# Recognizing a cysteine loop on a YdcF family protein

A cysteine sits in a surface loop of the target, a YdcF family protein, with leucines, a phenylalanine and many arginines nearby. A helical minibinder of 65 residues is modelled against this site. All structures and effects on binding described here are computed, not measured.

Target sequence: MSRAMGVCVLGCRAGSAALARRAHAASAAFVARGASLAVACGGRAWGGCVEADEIARMMRDDGVPASAIVRERCSLDTRDNARFAAALLARRGVSRVLVVTCTWHLPRAVRLFRATGLEVEGCAVDPPSPTPLQKAYWRGREWISSMNEARKPVRIL

Starting binder: MSKKEKKKKITKRLRELYKYLDESDPTPNEQFEILVEIYARDYGVSKDFVLKILIDVRKEFRKKK

Predicted complex (target, then binder):
């Protein structure tokens, strides 16, 4: 516990149960790990609500100090999430991070965050009872995204 | 990839981002600095090249308000 730790929460559709589960899990992890910084990731908006802003609001409601939360509002995909969060963390002297996202997404997210040079742990957040068809659909989407990302370098700083 | 193609792709991505920006809760300048650095690296162009595109896209969205 000698190095400062950050928590990075990856956005998805604002107003969704999935986003809420991620935000609340991130708040719990922030406390449990004694983290010094939270990065709420995602620049897309749904009904006027930016992903990062909604995550930050929920984490504040859970008791995470507003001063510890950075809203990362410039990313449009997971590759952006990793690179923008890594740059924000580096500017604050944080090199170790817990990445919070859903189980299906987590392997790709961790891989991308590690490629930026961060020391990374994953925190998977599941829906309560996903159907087999939902699982297959999510795996298919992650496979396609991974294929596309393999053709692009991920390097920052 | 030509500079013309690079400019087209960078412009498209910045236009997509600006669809979501809300001036009432503005994004800190720090994040735009990082964005310019990242996009310059991604496309193998100078920071000035990306910055000029960013300024142009921002002007587009100001005119539509």
């Amino acid at each position: 516990m000698s190095r400062a730790m950050g928590v990075c929460v990856l956005g998805c559709r604002a107003g969704s149960a999935a986003l809420a589960r991620r935000a609340h899990a991130a708040s719990a992890a922030f406390v449990a790990r004694g983290a010094s910084l939270a990065v709420a990731c995602g620049g897309r908006a749904w009904g006027g609500c930016v992903e990062a802003d909604e995550i930050a609001r929920m984490m504040r409601d859970d008791g995470v100090p507003a001063s510890a939360i950075v809203r990362e509002r410039c990313s449009l995909d997971t590759r952006d999430n990793a690179r923008f969060a890594a740059a924000l963390l580096a500017r604050r002297g944080v090199s170790r991070v817990l990445v919070v996202t859903c189980t299906w997404h987590l392997p790709r997210a961790v891989r991308l965050f590690r490629a930026t040079g961060l020391e990374v742990e994953g925190c998977a957040v599941d829906p309560p009872s996903p159907t087999p068809l939902q699982k297959a659909y999510w795996r298919g989407r992650e496979w396609i995204s991974s294929m596309n990302e393999a053709r692009k370098p991920v390097r920052i700083l | 990839m030509s500079k013309k193609e690079k400019k087209k792709k960078i412009t498209k991505r910045l236009r997509e981002l600006y669809k979501y920006l809300d001036e009432s809760d503005p994004t800190p300048n720090e994040q735009f600095e990082i964005l310019v650095e990242i996009y310059a690296r991604d496309y193998g162009v100078s920071k000035d090249f990306v910055l000029k595109i960013l300024i142009d896209v921002r002007k587009e969205f100001r005119k539509k308000k």

The binder's first helix lies against that cysteine, target C74, and its neighbour L76. A connecting loop passes target R73, and the second helix covers target F84, A87 and L88. Each variant is made from the current lead, initially the starting binder.

## 1. I34->Y

The I34->Y variant is dropped, with far worse predicted binding. Binder I34, in the second helix, rests against target F84, A87, L88 and R91. Tyrosine reaches target C74 and hydrogen-bonds to E72, but leaves R91. The new bond apparently cannot compensate for putting a large ring where a compact side chain fits.

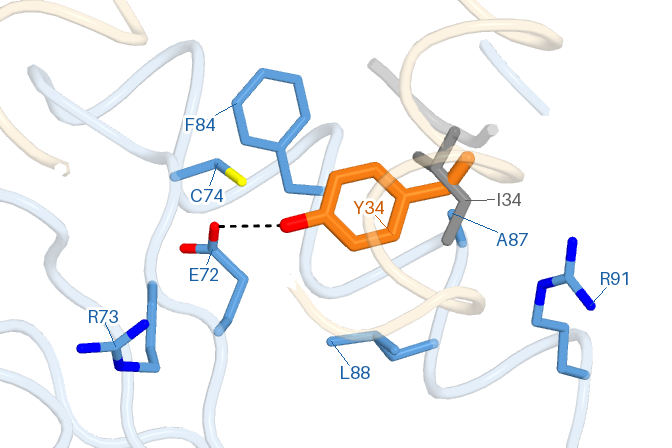
I34->Y near target E72, F84, L88 and R91, with the old side chain gray, the new one orange and target residues blue. In every panel, a dashed line is a polar contact in that particular model; the text follows the consensus of the predictions, so the two can differ.

## 2. T27->L

With T27->L, modelled binding rises, and this becomes the current lead. The loop threonine's hydrogen bond to target R73 gives way to leucine packing against R73 and C74. Binder D25 gains a salt bridge and P26 a backbone hydrogen bond to R73, while binder E30 loses its bridge to target R91. The whole loop seems better seated.

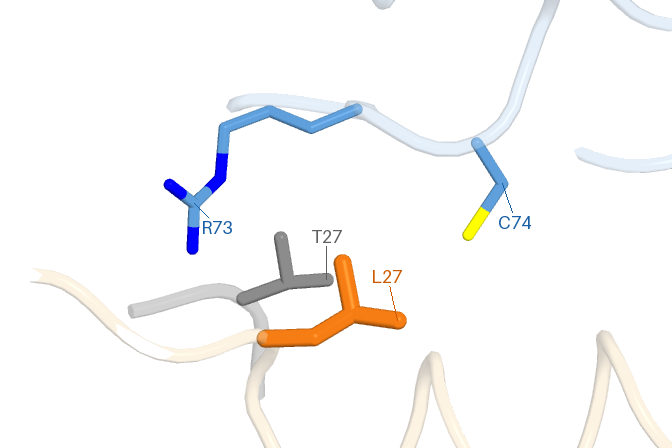
T27->L beside target R73 and C74.

## 3. L17->K + Y20->F + Q31->R

Given L17->K + Y20->F + Q31->R, the variant is expected to fall far short of the current lead. It cannot be placed reliably, so its contacts are unknown. Binder L17 had touched target C74 and L76, Y20 had bonded to target R44, and Q31 to the target backbone. Adding two positive charges near so many arginines is a plausible liability.

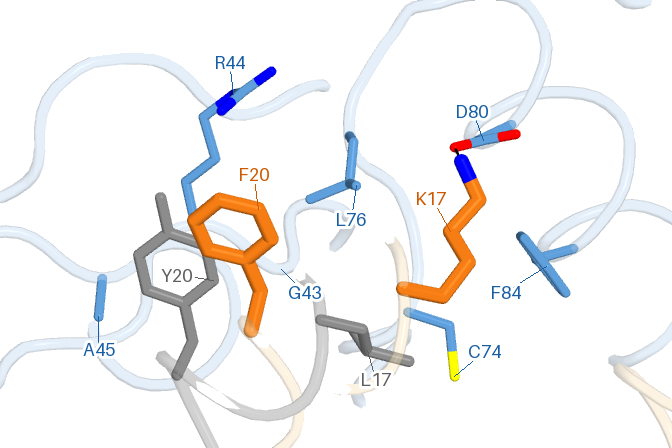
Y20->F and L17->K with target R44, C74 and L76.

## 4. E37->I + D42->R

Versus the current lead, E37->I + D42->R is predicted to bind about equally well and is not retained. In the second helix, isoleucine gives up a salt bridge to target R91. Arginine trades a bridge to target R83 for one to D80, while lying close to R83's positive charge. These changes may offset one another, or each may matter little.

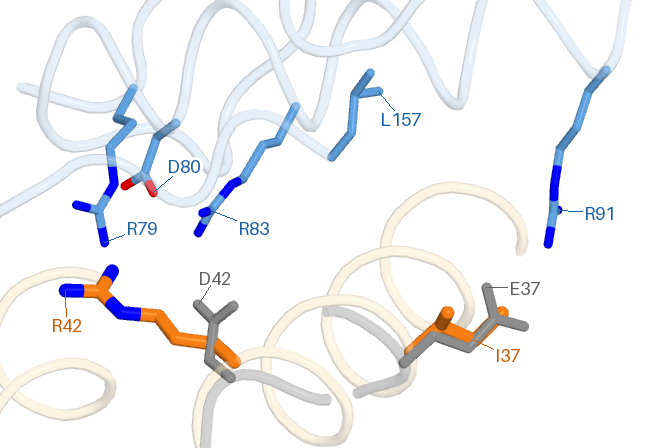
D42->R and E37->I with target D80, R83 and R91.

## 5. Y20->A

The Y20->A variant brings no predicted gain or loss, so tyrosine stays. From the first helix, its ring covers target G43, R44, A45 and L76, with a hydrogen bond to R44. Alanine touches only A45, although binder L17 now reaches G43. An extensive set of contacts can evidently be dispensable.

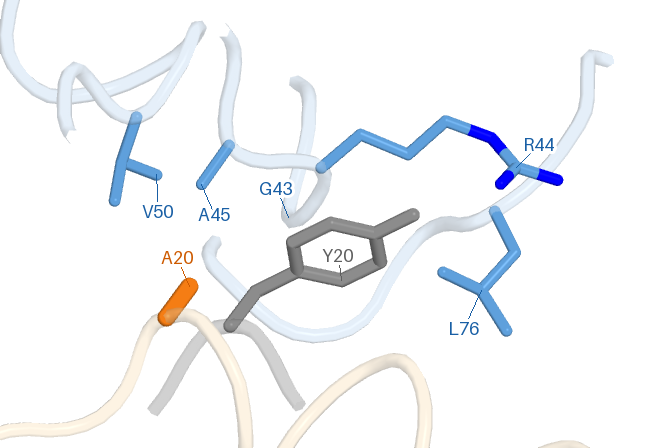
Y20->A against target G43, R44, A45 and L76.

## 6. E16->L + Q31->S

With E16->L + Q31->S, computed binding drops sharply. Leucine still touches target L76 but cannot keep the salt bridge to R44. Binder Q31 hydrogen-bonds to the backbone of both target R71 and R73, whereas the shorter serine reaches only R73. Binder P26 and L27 also lose their hold on R73, suggesting a loosened loop, though neither substitution is tested alone.

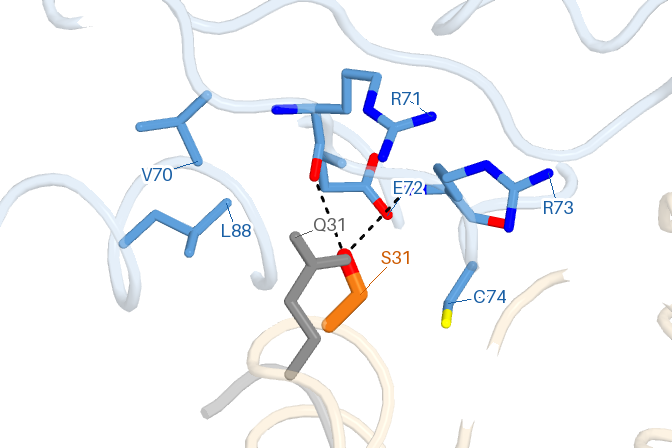
Q31->S beside target R71, E72 and R73.

## 7. Y20->S

Given Y20->S, the variant is expected to roughly equal the current lead, which stays unchanged. Serine hydrogen-bonds to the backbone of target G43 and A45 and lies against R44 and A45. Together with the alanine result, this suggests that the position does not need an aromatic ring.

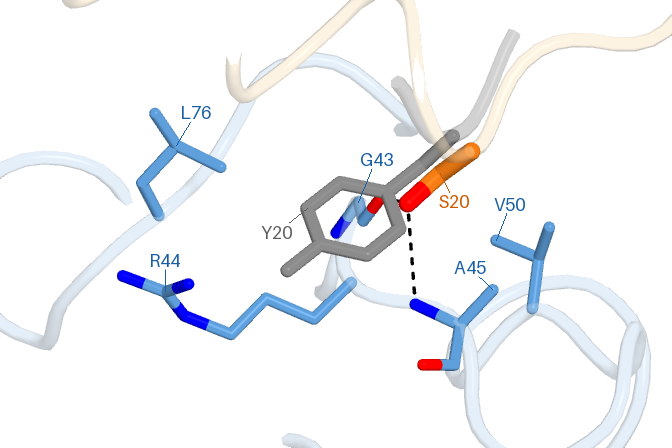
Y20->S against target G43, R44 and A45.

## 8. L27->Q + E30->P + Y39->M

Relative to the current lead, L27->Q + E30->P + Y39->M is predicted to bind far worse, and no dependable bound arrangement emerges. Binder L27 had covered target R73 and C74, and E30 had paired with target R92, while Y39 only grazed target F84. Lost loop packing, lost charge or proline's constraint on the second helix could each contribute.

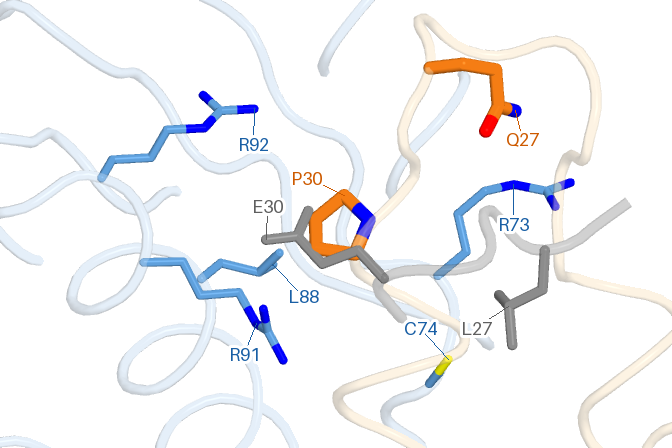
E30->P and L27->Q with target R73, C74, L88 and R92.

## 9. L17->A + E33->H

The L17->A + E33->H variant is set aside, as its modelled binding is much weaker. Alanine scarcely reaches target C74 and L76, which leucine had covered, and histidine loses the salt bridge to target R91. Binder Y20 also sheds contacts, but its tolerance of small replacements points toward the lost leucine packing or charge pair as the cause.

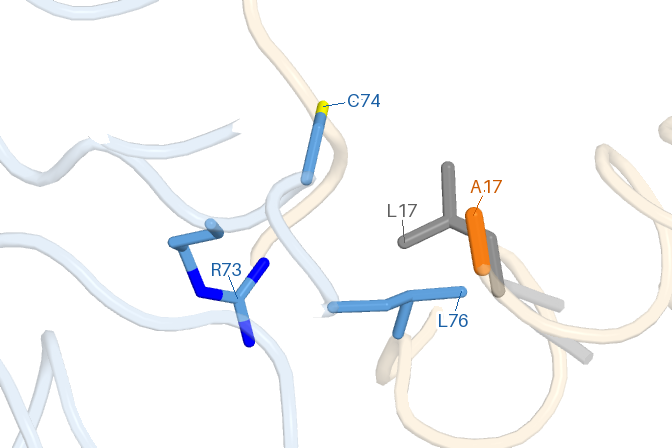
L17->A near target R73, C74 and L76.

## 10. K9->P + L27->E

With K9->P + L27->E, predicted binding falls steeply. Glutamate abandons leucine's packing on target R73 and C74, and binder D25 and P26 lose their backbone hydrogen bonds to R73. An acid near an arginine is thus no guarantee of a salt bridge. Binder position 9 has no lasting target contact either way, but proline there could disturb the first helix.

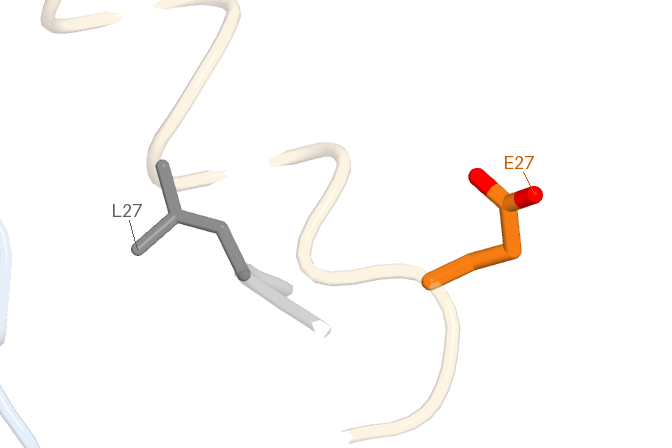
L27->E, with the old binder laid onto the new pose and no target residue near enough to draw.

## 11. L17->I + L35->V + I38->F

Given L17->I + L35->V + I38->F, the variant is expected to surpass the current lead, and all three substitutions carry forward. Isoleucine keeps target C74 but leaves L76, valine retains target C74 and F84, and phenylalanine retains target R83 and F84. An aromatic ring may suit those last two flat side chains, but its contribution is not isolated. Meanwhile, binder E16 and Y20 lose their polar links to target R44, and Y20 gains contacts with target G48, V50 and R73.

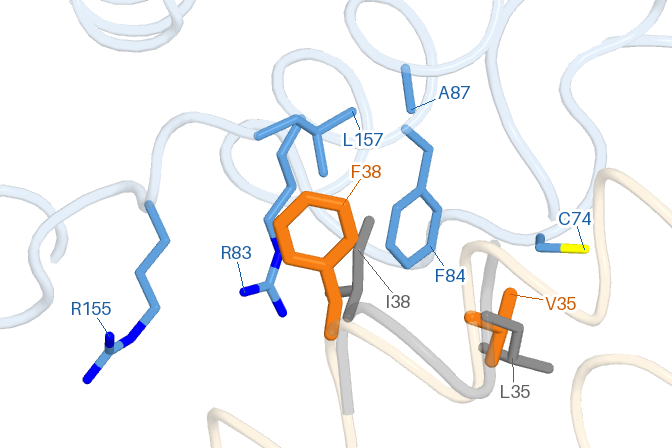
I38->F and L35->V against target C74, R83 and F84.

## 12. L21->I + Q31->E + K59->D

Against the current lead, L21->I + Q31->E + K59->D has about the same computed binding and is not adopted. Isoleucine sits more closely against target R73. Glutamate keeps the bond to R73's backbone and touches target C74, but loses the bond to R71 and lies near the acidic E72. Binder position 59, in the third helix, makes no sustained contact. Gains and losses may cancel.

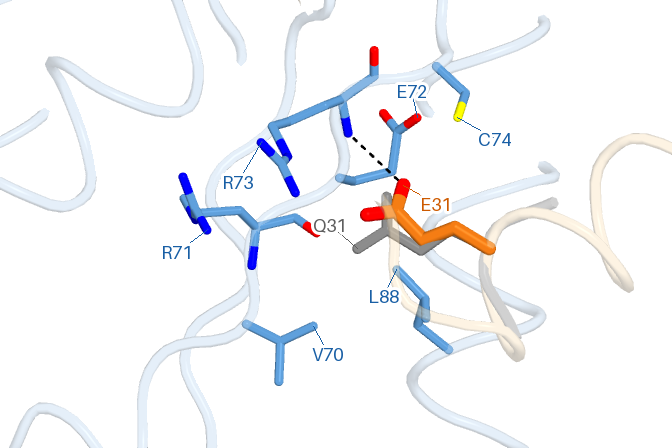
Q31->E beside target R71, E72, R73 and C74.

## 13. L27->Q + E30->W + Y39->K

The L27->Q + E30->W + Y39->K variant is discarded, with far poorer predicted binding. Glutamine still touches target R73. Tryptophan preserves packing on target L88 and R91 but forfeits the salt bridges that binder E30 makes to R91 and R92 in this lead. Lysine pairs with target D80 while approaching the positive R83. A poorer charge match is one likely cause, and a polar residue at binder position 27 is another.

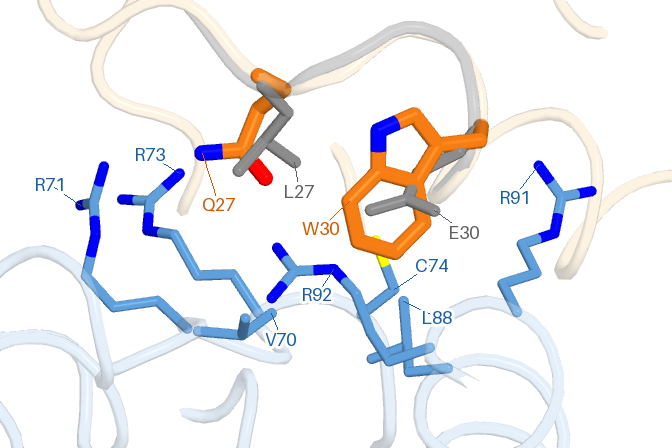
E30->W and L27->Q with target R73, L88, R91 and R92.

## 14. E16->L + I17->E + L21->Y

With E16->L + I17->E + L21->Y, modelled binding declines. Leucine only brushes target L76, and tyrosine finds no stable partner. Glutamate still meets target C74, but brings charge to a previously nonpolar contact, which probably costs some hydration. Binder R13 and D42 also lose salt bridges to target D77 and R79, respectively, so the penalty may be spread out.

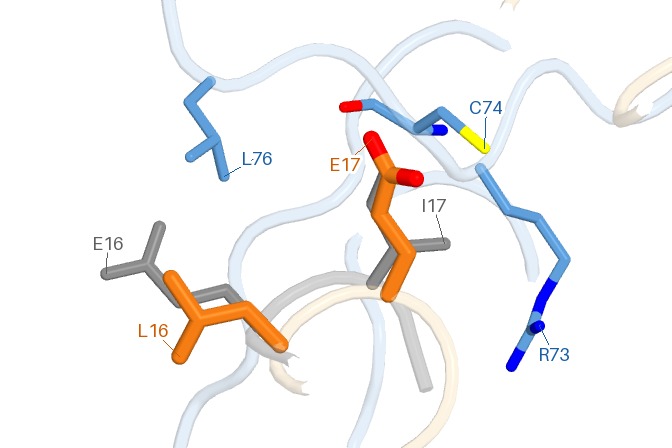
I17->E and E16->L near target R73, C74 and L76.

## 15. Q31->E + F32->I

Given Q31->E + F32->I, the variant is expected to bind better than the current lead and replaces it. Glutamate gives up the bond to target R71 but engages R73 through both its backbone and a salt bridge, and touches C74, despite the nearby acid E72. Binder I17 regains target L76, and binder L21 settles against R73.

Neither residue at binder position 32 holds a target contact, though an indirect effect is possible. Because Q31->E accompanies no gain in variant 12, the credit belongs to the pair.

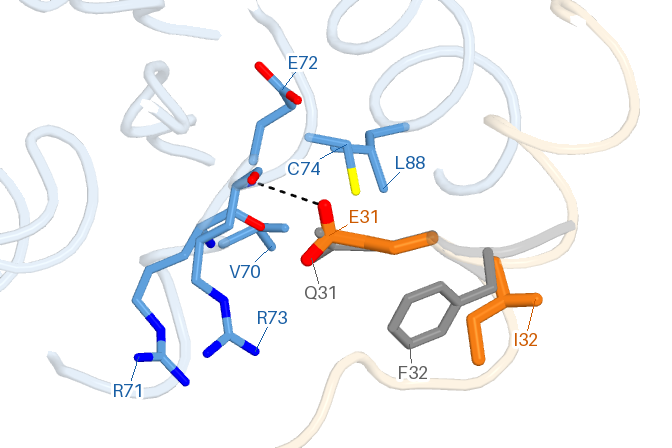
Q31->E and F32->I with target E72, R73 and C74.

## 16. K8->E + L21->I + R41->E

Versus the current lead, K8->E + L21->I + R41->E is predicted to bind similarly and is not kept. Binder position 8 stays out of steady contact, and isoleucine meets target R73 as leucine does. Replacing binder R41 removes a like-charge encounter with target R155, while binder E31 loses its salt bridge to R73. The two effects may balance.

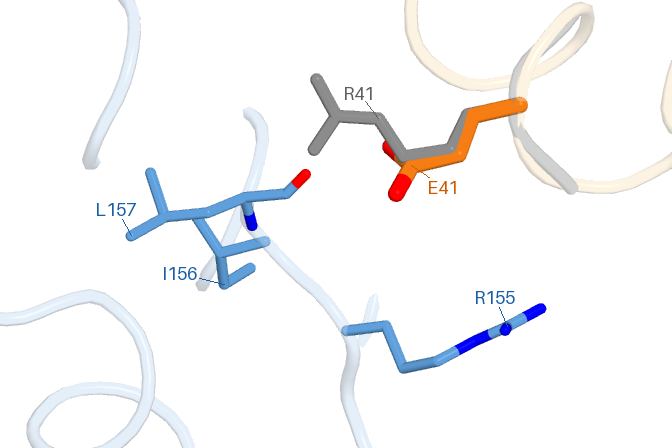
R41->E near target R155, I156 and L157.

## 17. E33->P

The E33->P variant is rejected, with a large loss in predicted binding. The salt bridge to target R91 disappears, and binder L21 and L27 both slip off target R73. Proline lacks the amide hydrogen used in helical bonding and restricts the backbone, so it may distort the second helix and adjoining loop as well as removing a charge.

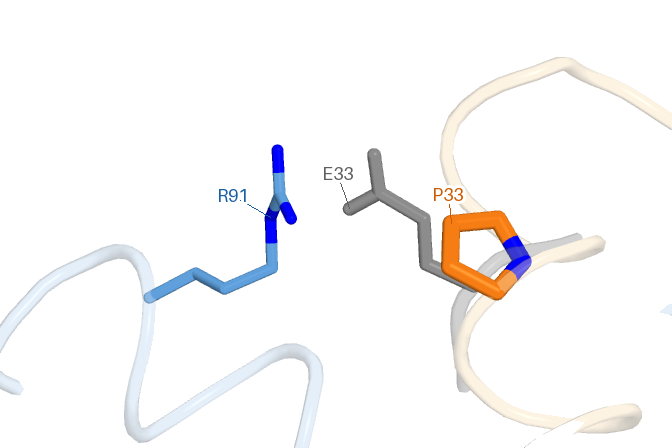
E33->P beside target R91.

## The resulting binder

The best design is variant 15, carrying L17->I + T27->L + Q31->E + F32->I + L35->V + I38->F. Its interface is confidently modelled, and its predicted binding is far better than that of the starting binder.

Final sequence: MSKKEKKKKITKRLREIYKYLDESDPLPNEEIEIVVEFYARDYGVSKDFVLKILIDVRKEFRKKK

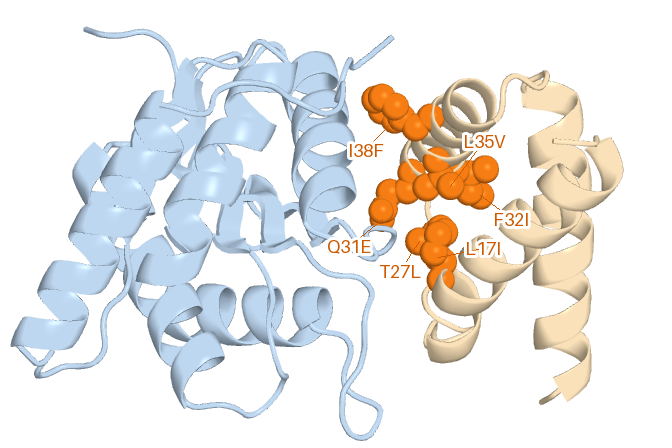
The whole final complex, with the target pale blue, the binder pale orange and side chains that differ from the start as orange spheres.

## What this target wants

The predictions favor nonpolar cover over target C74, L76 and F84. On the binder, this means leucine or isoleucine at 17, isoleucine rather than tyrosine at 34, and valine at 35 with phenylalanine at 38, the last two tested only alongside I17. They also favor a close hold on target R73, through binder D25, the P26 backbone, L27 and a glutamine or glutamate at 31. Leucine at 27 is the only improvement isolated as a single substitution.

Around this centre, the favored design matches charges. Binder E30 meets target R92, binder E33 meets target R91, binder D42 meets target R79 and R83, and binder R13 meets target D77 and D80. Not every contact appears essential, since binder position 20 accepts small residues and positions 37 and 42 tolerate a joint change.

The predictions argue against proline at binder position 33. With less certainty, because the substitutions come in groups, they also disfavor other helical prolines, polar residues at 27, alanine or a charge at 17, serine or arginine at 31, and removal of the acids at 30 and 33.